# Designing a minibinder for a bacterial XRE family transcriptional regulator

This site on a bacterial XRE family transcriptional regulator mixes acidic side chains with exposed nonpolar ones. A binder faces the problem of covering the greasy surface without cutting charged groups off from water and leaving them unpaired.

Target sequence: MTIRPIRADADHAAALSRIEELWGAEPGTEAGDELDILVDLVEHYEERQFPFPELAPIDLLKAHMEATGRTQADLAALLGSRPRASEVLNRKRALTVDMIHKLSSEWHIPAECLVRPYHLEAA

Starting binder, 63 residues: RRRRRRRRFLARRAMRAILKIIDEVIEYIEENFGDDDDGKEILRSLKLIRVQLIMQYYVLASQ

Structure prediction before any mutation:
Amino acid sequence: MTIRPIRADADHAAALSRIEELWGAEPGTEAGDELDILVDLVEHYEERQFPFPELAPIDLLKAHMEATGRTQADLAALLGSRPRASEVLNRKRALTVDMIHKLSSEWHIPAECLVRPYHLEAA
Amino acid sequence: RRRRRRRRFLARRAMRAILKIIDEVIEYIEENFGDDDDGKEILRSLKLIRVQLIMQYYVLASQ
């Protein structure tokens, strides 16, 4: 058994082929340990080479609004304030815990998607 | 546990593969049916699925 770093497409393909061969191996056995190491190596490589889209909270909120047909007026009604809705969407005002609760409970956007750091526009 | 890590590995790879297919279909509809009313409705549905997939990816990553 030889475990090599994954630096190129050929290394990646070889690791995936070996993962397929070992799939199902019992944890704690030699084959199971090799599988678990390869899974970690491939996961690390794929997260660097093929990152899943990074949507900042406001970009995700906007995408969700567009996809569900919700307008800035709908956000203003939810938040109870037209100026705050505008400022939130333009990154001039941060999402508060209360706003996140309303978005999660009423619009079903998981809080995990909204509590991430993001940059505000300079005043 | 190692079995949960293996399951997460498969799920994340599956989500990435599904996202790639969704993005390819969105691009196709935008290019060929973007001005069509039915095309616009399909795009809205696909974009909703895309957002939901991204949200699930973040939920999975938080575990």

All structures and binding effects described here are predicted by computation, and none is measured in a laboratory. Swaps always refer to the binder, and each mutant is compared with the parent sequence, the best design so far.

1. Q: What do F33D in helix 1 and V59I in helix 2 do? A: Predicted binding is essentially unchanged. Binder position 33 has no lasting target contact before or after, and Ile59 rests on target Pro110 as valine does, so its extra carbon finds no new partner.

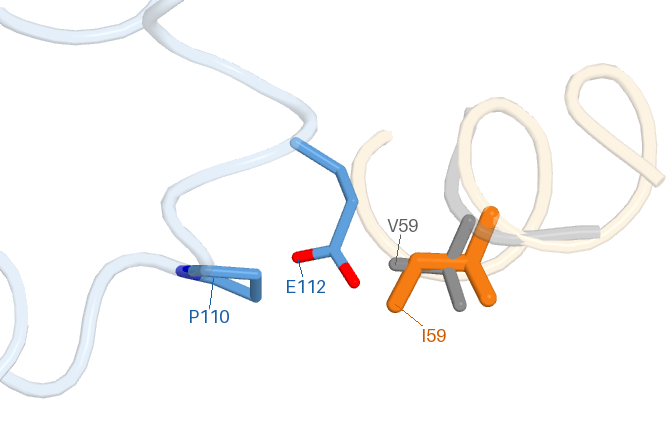
V59I beside target Pro110 and Glu112, with the old side chain gray, the new one orange and target residues blue. These views use one predicted model apiece and draw its polar contacts as dashes; a bond that most other predictions lack is treated as absent in the text.

2. Q: How does the helix 1 pair M15A and L19E fare? A: It is about level by the score. The short Ala15 nearly loses methionine's contact with target Phe52, while Glu19 lies against target Phe52 and Pro53 like leucine, perhaps using its methylene groups.

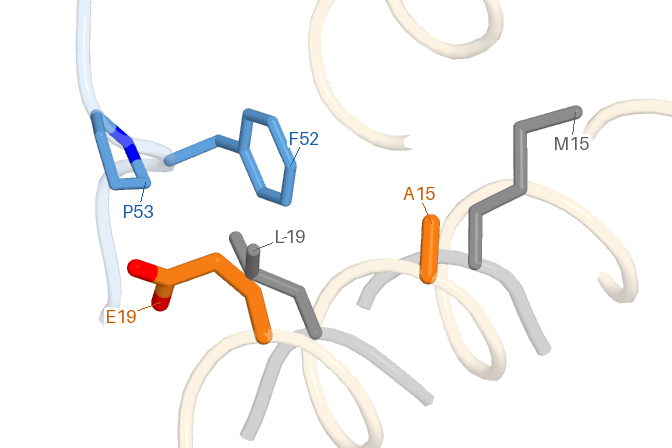
L19E and M15A with target Phe52 and Pro53.

3. Q: What follows from L48D and S62Q in helix 2? A: Predicted binding is reduced. Both positions keep their partners, Asp48 meeting target Ala67 and Gln62 meeting target Glu112. Pressing a carboxylate against alanine's methyl group is a plausible cost, although neither swap is tested alone.

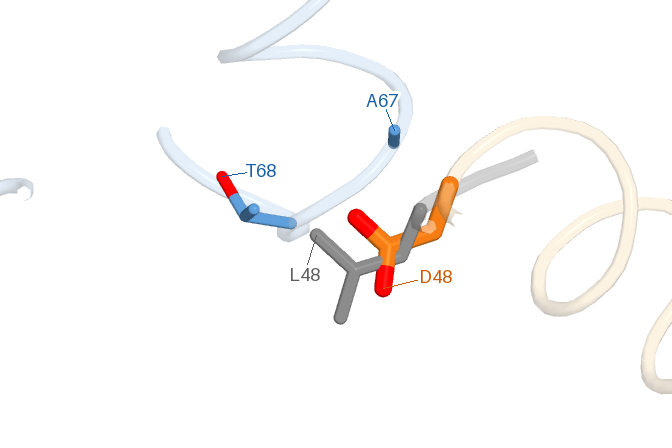
L48D with target Ala67 and Thr68.

4. Q: What about I26L in helix 1 with R44Q in helix 2? A: Predicted binding stays much the same. Binder position 26 remains outside the interface. Where Arg44 only grazes the target, Gln44 hydrogen bonds to the backbone of target Glu66 and Ala67, possibly just replacing bonds to water.

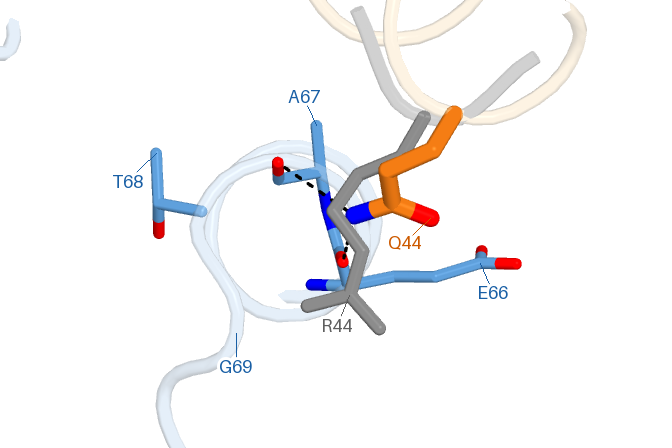
R44Q with target Glu66, Ala67, Thr68 and Gly69.

5. Q: What happens when R44W and L53Y add aromatic rings to helix 2? A: The mutant is inferior by the score. Trp44 leans on target Ala67 and bonds to its backbone, but Tyr53 loses leucine's faint touch on target Phe52. These small contact changes do not clearly explain the decline.

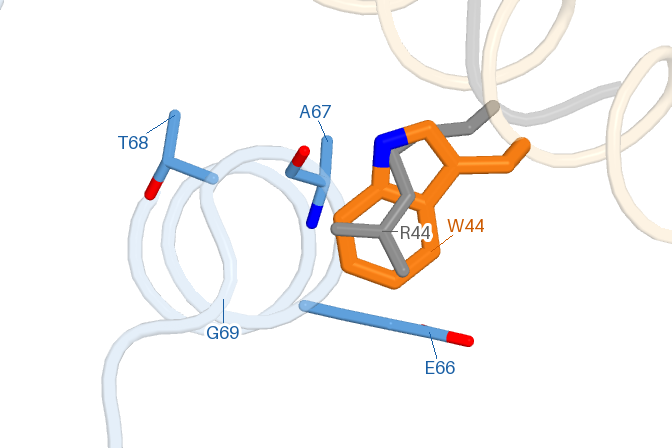
R44W near target Glu66, Ala67, Thr68 and Gly69.

6. Q: How do R2S and A61L, at opposite ends of the binder, compare with the parent sequence? A: They leave predicted binding about unchanged. Arg2 lies against target Asp36, whereas Ser2 hydrogen bonds to it and touches target Pro27. Binder Arg3 loses its salt bridge to target Glu26, which may offset this. Position 61 holds no steady contact either way.

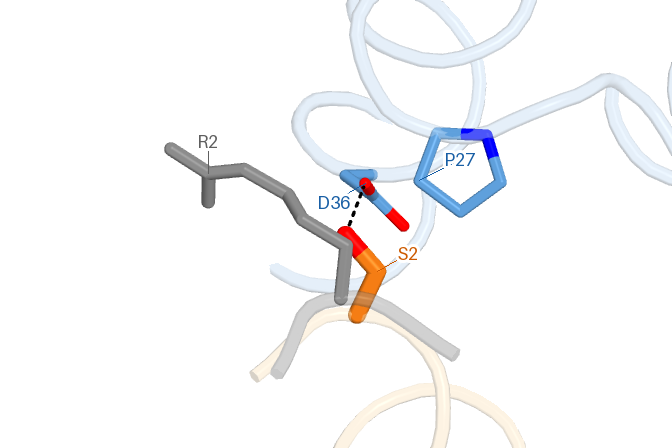
R2S with target Pro27 and Asp36.

7. Q: What is the effect of F9N and R16H in helix 1? A: By the score, there is little difference. Phe9 covers target Ile19, Trp23, Val39 and Val42, while Asn9 meets only target Glu43. His16 gives up arginine's salt bridge to target Glu46 and sits against target Phe50 and Pro51. New contacts from binder Arg2 may compensate for the losses.

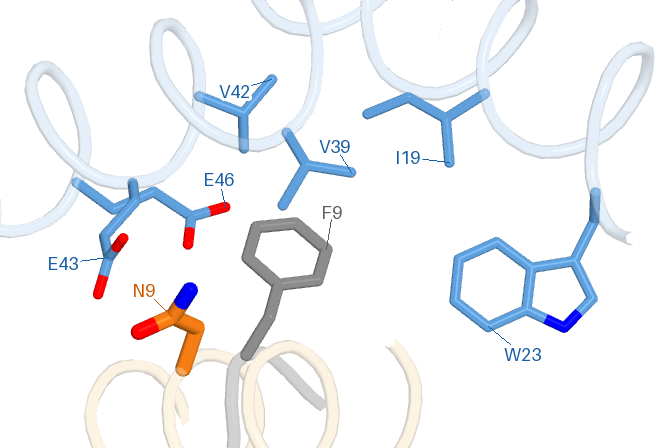
F9N with target Ile19, Trp23, Val39, Val42, Glu43 and Glu46.

8. Q: What comes of E41K and V51I in helix 2? A: Predicted binding is improved, and both swaps enter the parent sequence. Ile51 keeps valine's partners, target Ala63 and His64, and may fill the space beside them more fully. Lys41 makes no steady contact, but replacing an acid with a base could suit this acidic target. Either swap, or both, could be responsible.

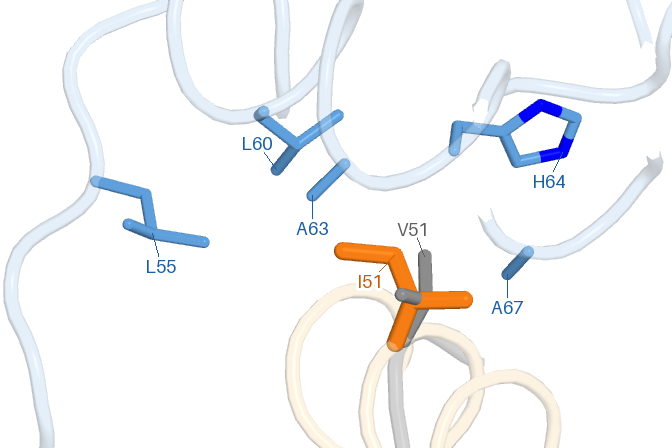
V51I with target Leu55, Leu60, Ala63, His64 and Ala67.

9. Q: How does the new parent sequence respond to R16D and L48S? A: Predicted binding is roughly unchanged. Asp16 loses arginine's bond to the backbone of target Phe50 and sits near the like charge of target Glu46. Ser48 keeps little of leucine's contact with target Ala67. Gains elsewhere, including a hydrogen bond from binder Tyr58 to target Arg116, may balance this.

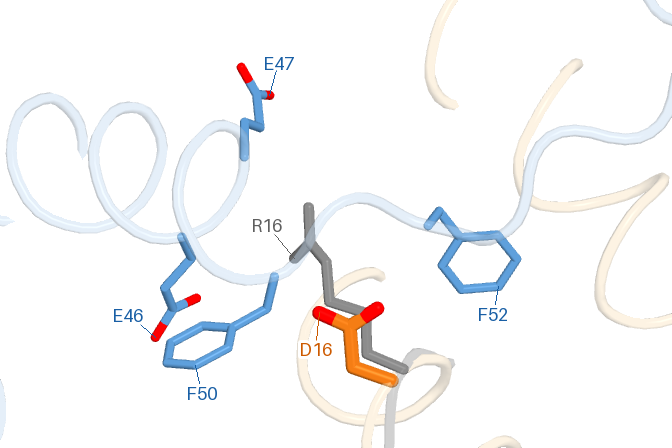
R16D with target Glu46, Glu47, Phe50 and Phe52.

10. Q: Where do R2M and L53F leave the design? A: It is inferior by the score. Met2 touches target Asp36 in place of Pro27, and Phe53 engages target Phe52 more than leucine does. The contacts offer no clear cause, although both mutants with a ring at binder position 53 lose ground, hinting that it fits poorly there.

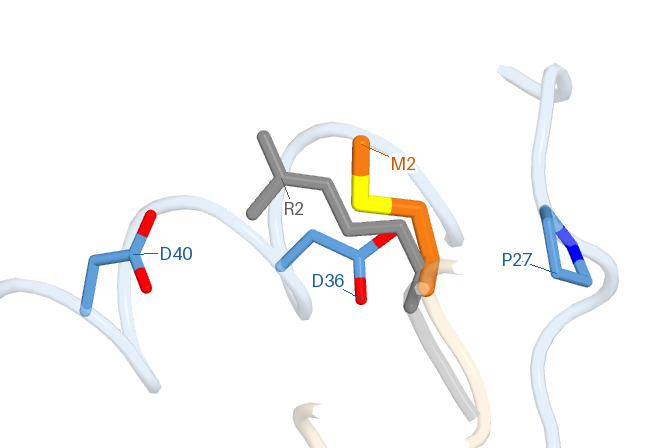
R2M with target Pro27, Asp36 and Asp40.

11. Q: What do L48V and V59K do in helix 2? A: They reduce predicted binding. Val48 still reaches target Ala67, but Lys59 only skims target Pro110 and Glu112, forming no salt bridge. Losing valine's nonpolar fit on the proline ring may be the cost. Binder Lys47 also loses its salt bridge to target Glu66, though mutant 9 tolerates that.

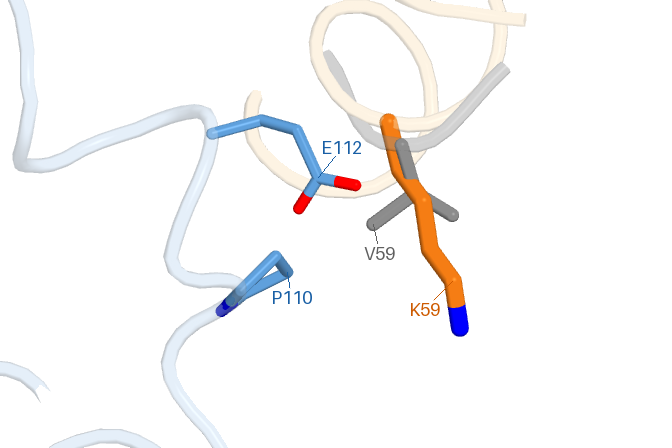
V59K with target Pro110 and Glu112.

12. Q: How does R3K in helix 1 fare alongside M55G in helix 2? A: This mutant is inferior by the score. Lys3 preserves arginine's contacts with target Glu26 and Pro27. Met55, however, nestles among target Leu60, His64, Ile109, Pro110 and Cys113, and glycine retains just a trace of the last contact. The emptied pocket is the likelier cause, and glycine may also loosen the helix.

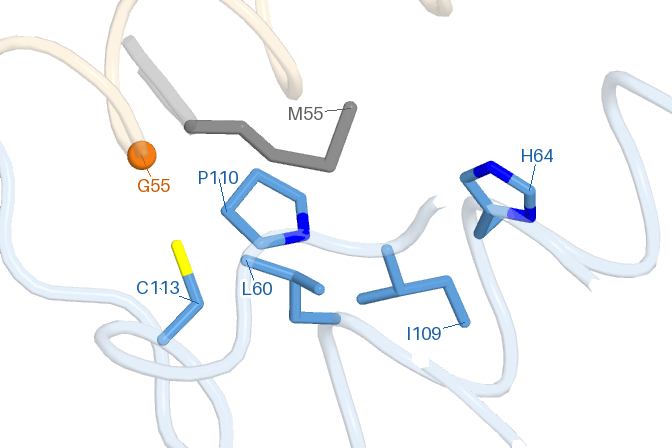
M55G with target Leu60, His64, Ile109, Pro110 and Cys113.

13. Q: What results from R2E and F9P in helix 1? A: Predicted binding hardly changes. Glu2 keeps only a light touch on target Pro27, and Pro9 retains target Val39 and Glu43 while losing Ile19, Trp23 and Val42. Binder Arg3 and Arg5 lose salt bridges too. The contacts do not explain this tolerance, especially as proline tends to disrupt helices.

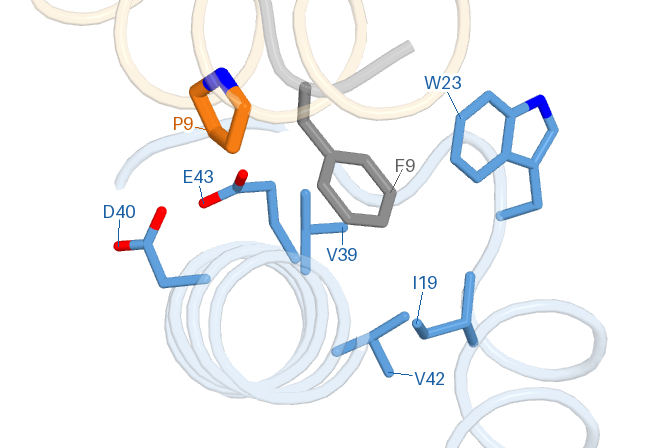
F9P with target Ile19, Trp23, Val39, Asp40, Val42 and Glu43.

14. Q: What about R16K and K20D, a turn apart in helix 1? A: The mutant is superior by the score and becomes the parent sequence. Lys16 trades arginine's backbone hydrogen bond for contact along target Phe50, Pro51 and Phe52, rings that may suit its flexible carbon chain. Binder Arg12 and Met15 also settle against target Phe52. Position 20 has no steady contact before or after, but Asp20 could contribute indirectly, so the gain belongs to the pair.

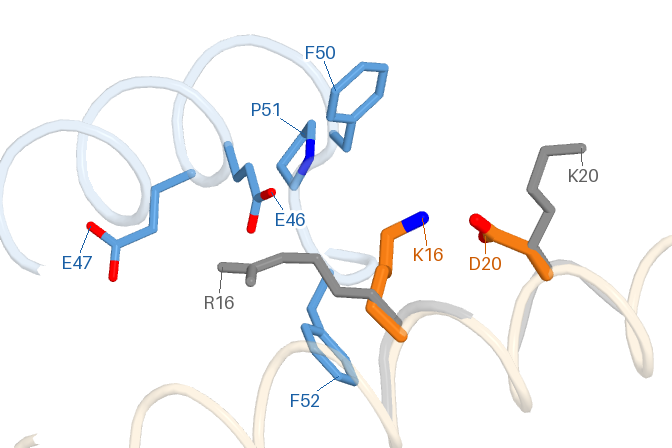
R16K and K20D with target Glu46, Glu47, Phe50, Pro51 and Phe52.

15. Q: What happens with the helix 2 neighbors R50W and I51Y? A: Predicted binding is reduced. Trp50 lies on target Pro53 and Leu55, where arginine only brushes Pro53. Tyr51 keeps target Ala63 but exchanges His64 for Leu55, and binder Met55 also loses target His64. The bulky rings may disturb how helix 2 seats.

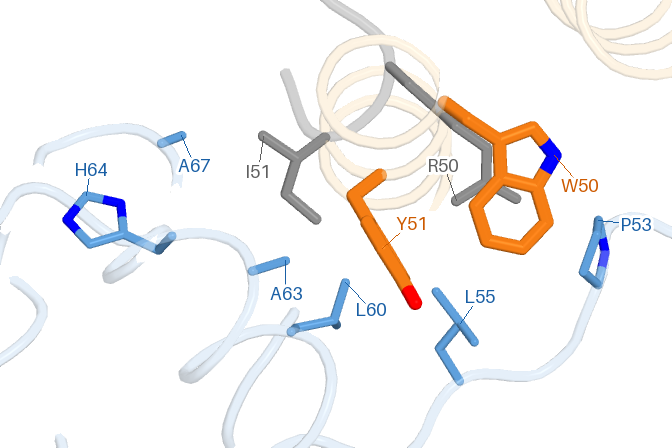
I51Y and R50W with target Pro53, Leu55, Leu60, Ala63, His64 and Ala67.

16. Q: What do F33H in helix 1 and S45A in helix 2 change? A: The mutant is about equal by the score, so the parent sequence stands. Neither position has a lasting target contact with its old or new side chain, which fits the outcome.

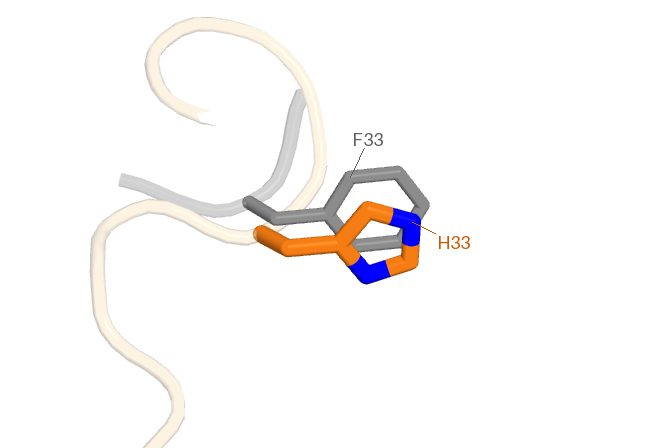
F33H, with no target residue close enough to be drawn.

The best design is mutant 14, which carries R16K, K20D, E41K and V51I. It is far superior to the start by the score, and its interface is predicted with confidence.

Final sequence: RRRRRRRRFLARRAMKAILDIIDEVIEYIEENFGDDDDGKKILRSLKLIRIQLIMQYYVLASQ

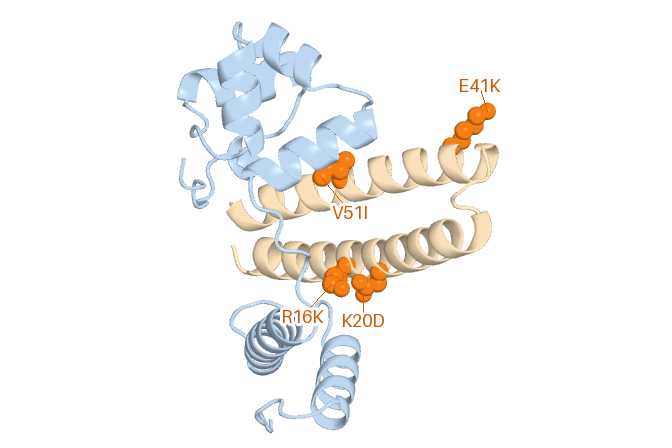
The whole final complex, with the target pale blue, the binder pale orange and side chains that differ from the start as orange spheres.

The predictions favor a closely fitting nonpolar face on binder helix 2. That means isoleucine at 51 against target Ala63 and His64, a long nonpolar side chain such as Met55 in the adjoining pocket, and valine or isoleucine at 59 on target Pro110. Binder Ile54 and Tyr58 extend this face, with Tyr58 bonding to the target backbone, though neither is varied.

On helix 1, the favored design lays Lys16 along the target loop from Phe50 to Phe52. Binder Arg3, Arg5, Arg6 and Arg13 pair with target acids, while positions 2 and 9 accept quite different side chains. Lys16 is favored in company with Asp20, as Ile51 is with Lys41.

Because every swap is tested in a pair, the cautions are inferences. The predictions lean against glycine at binder position 55, aspartate at 48, lysine at 59, and aromatic rings at 53 or at 50 and 51 together.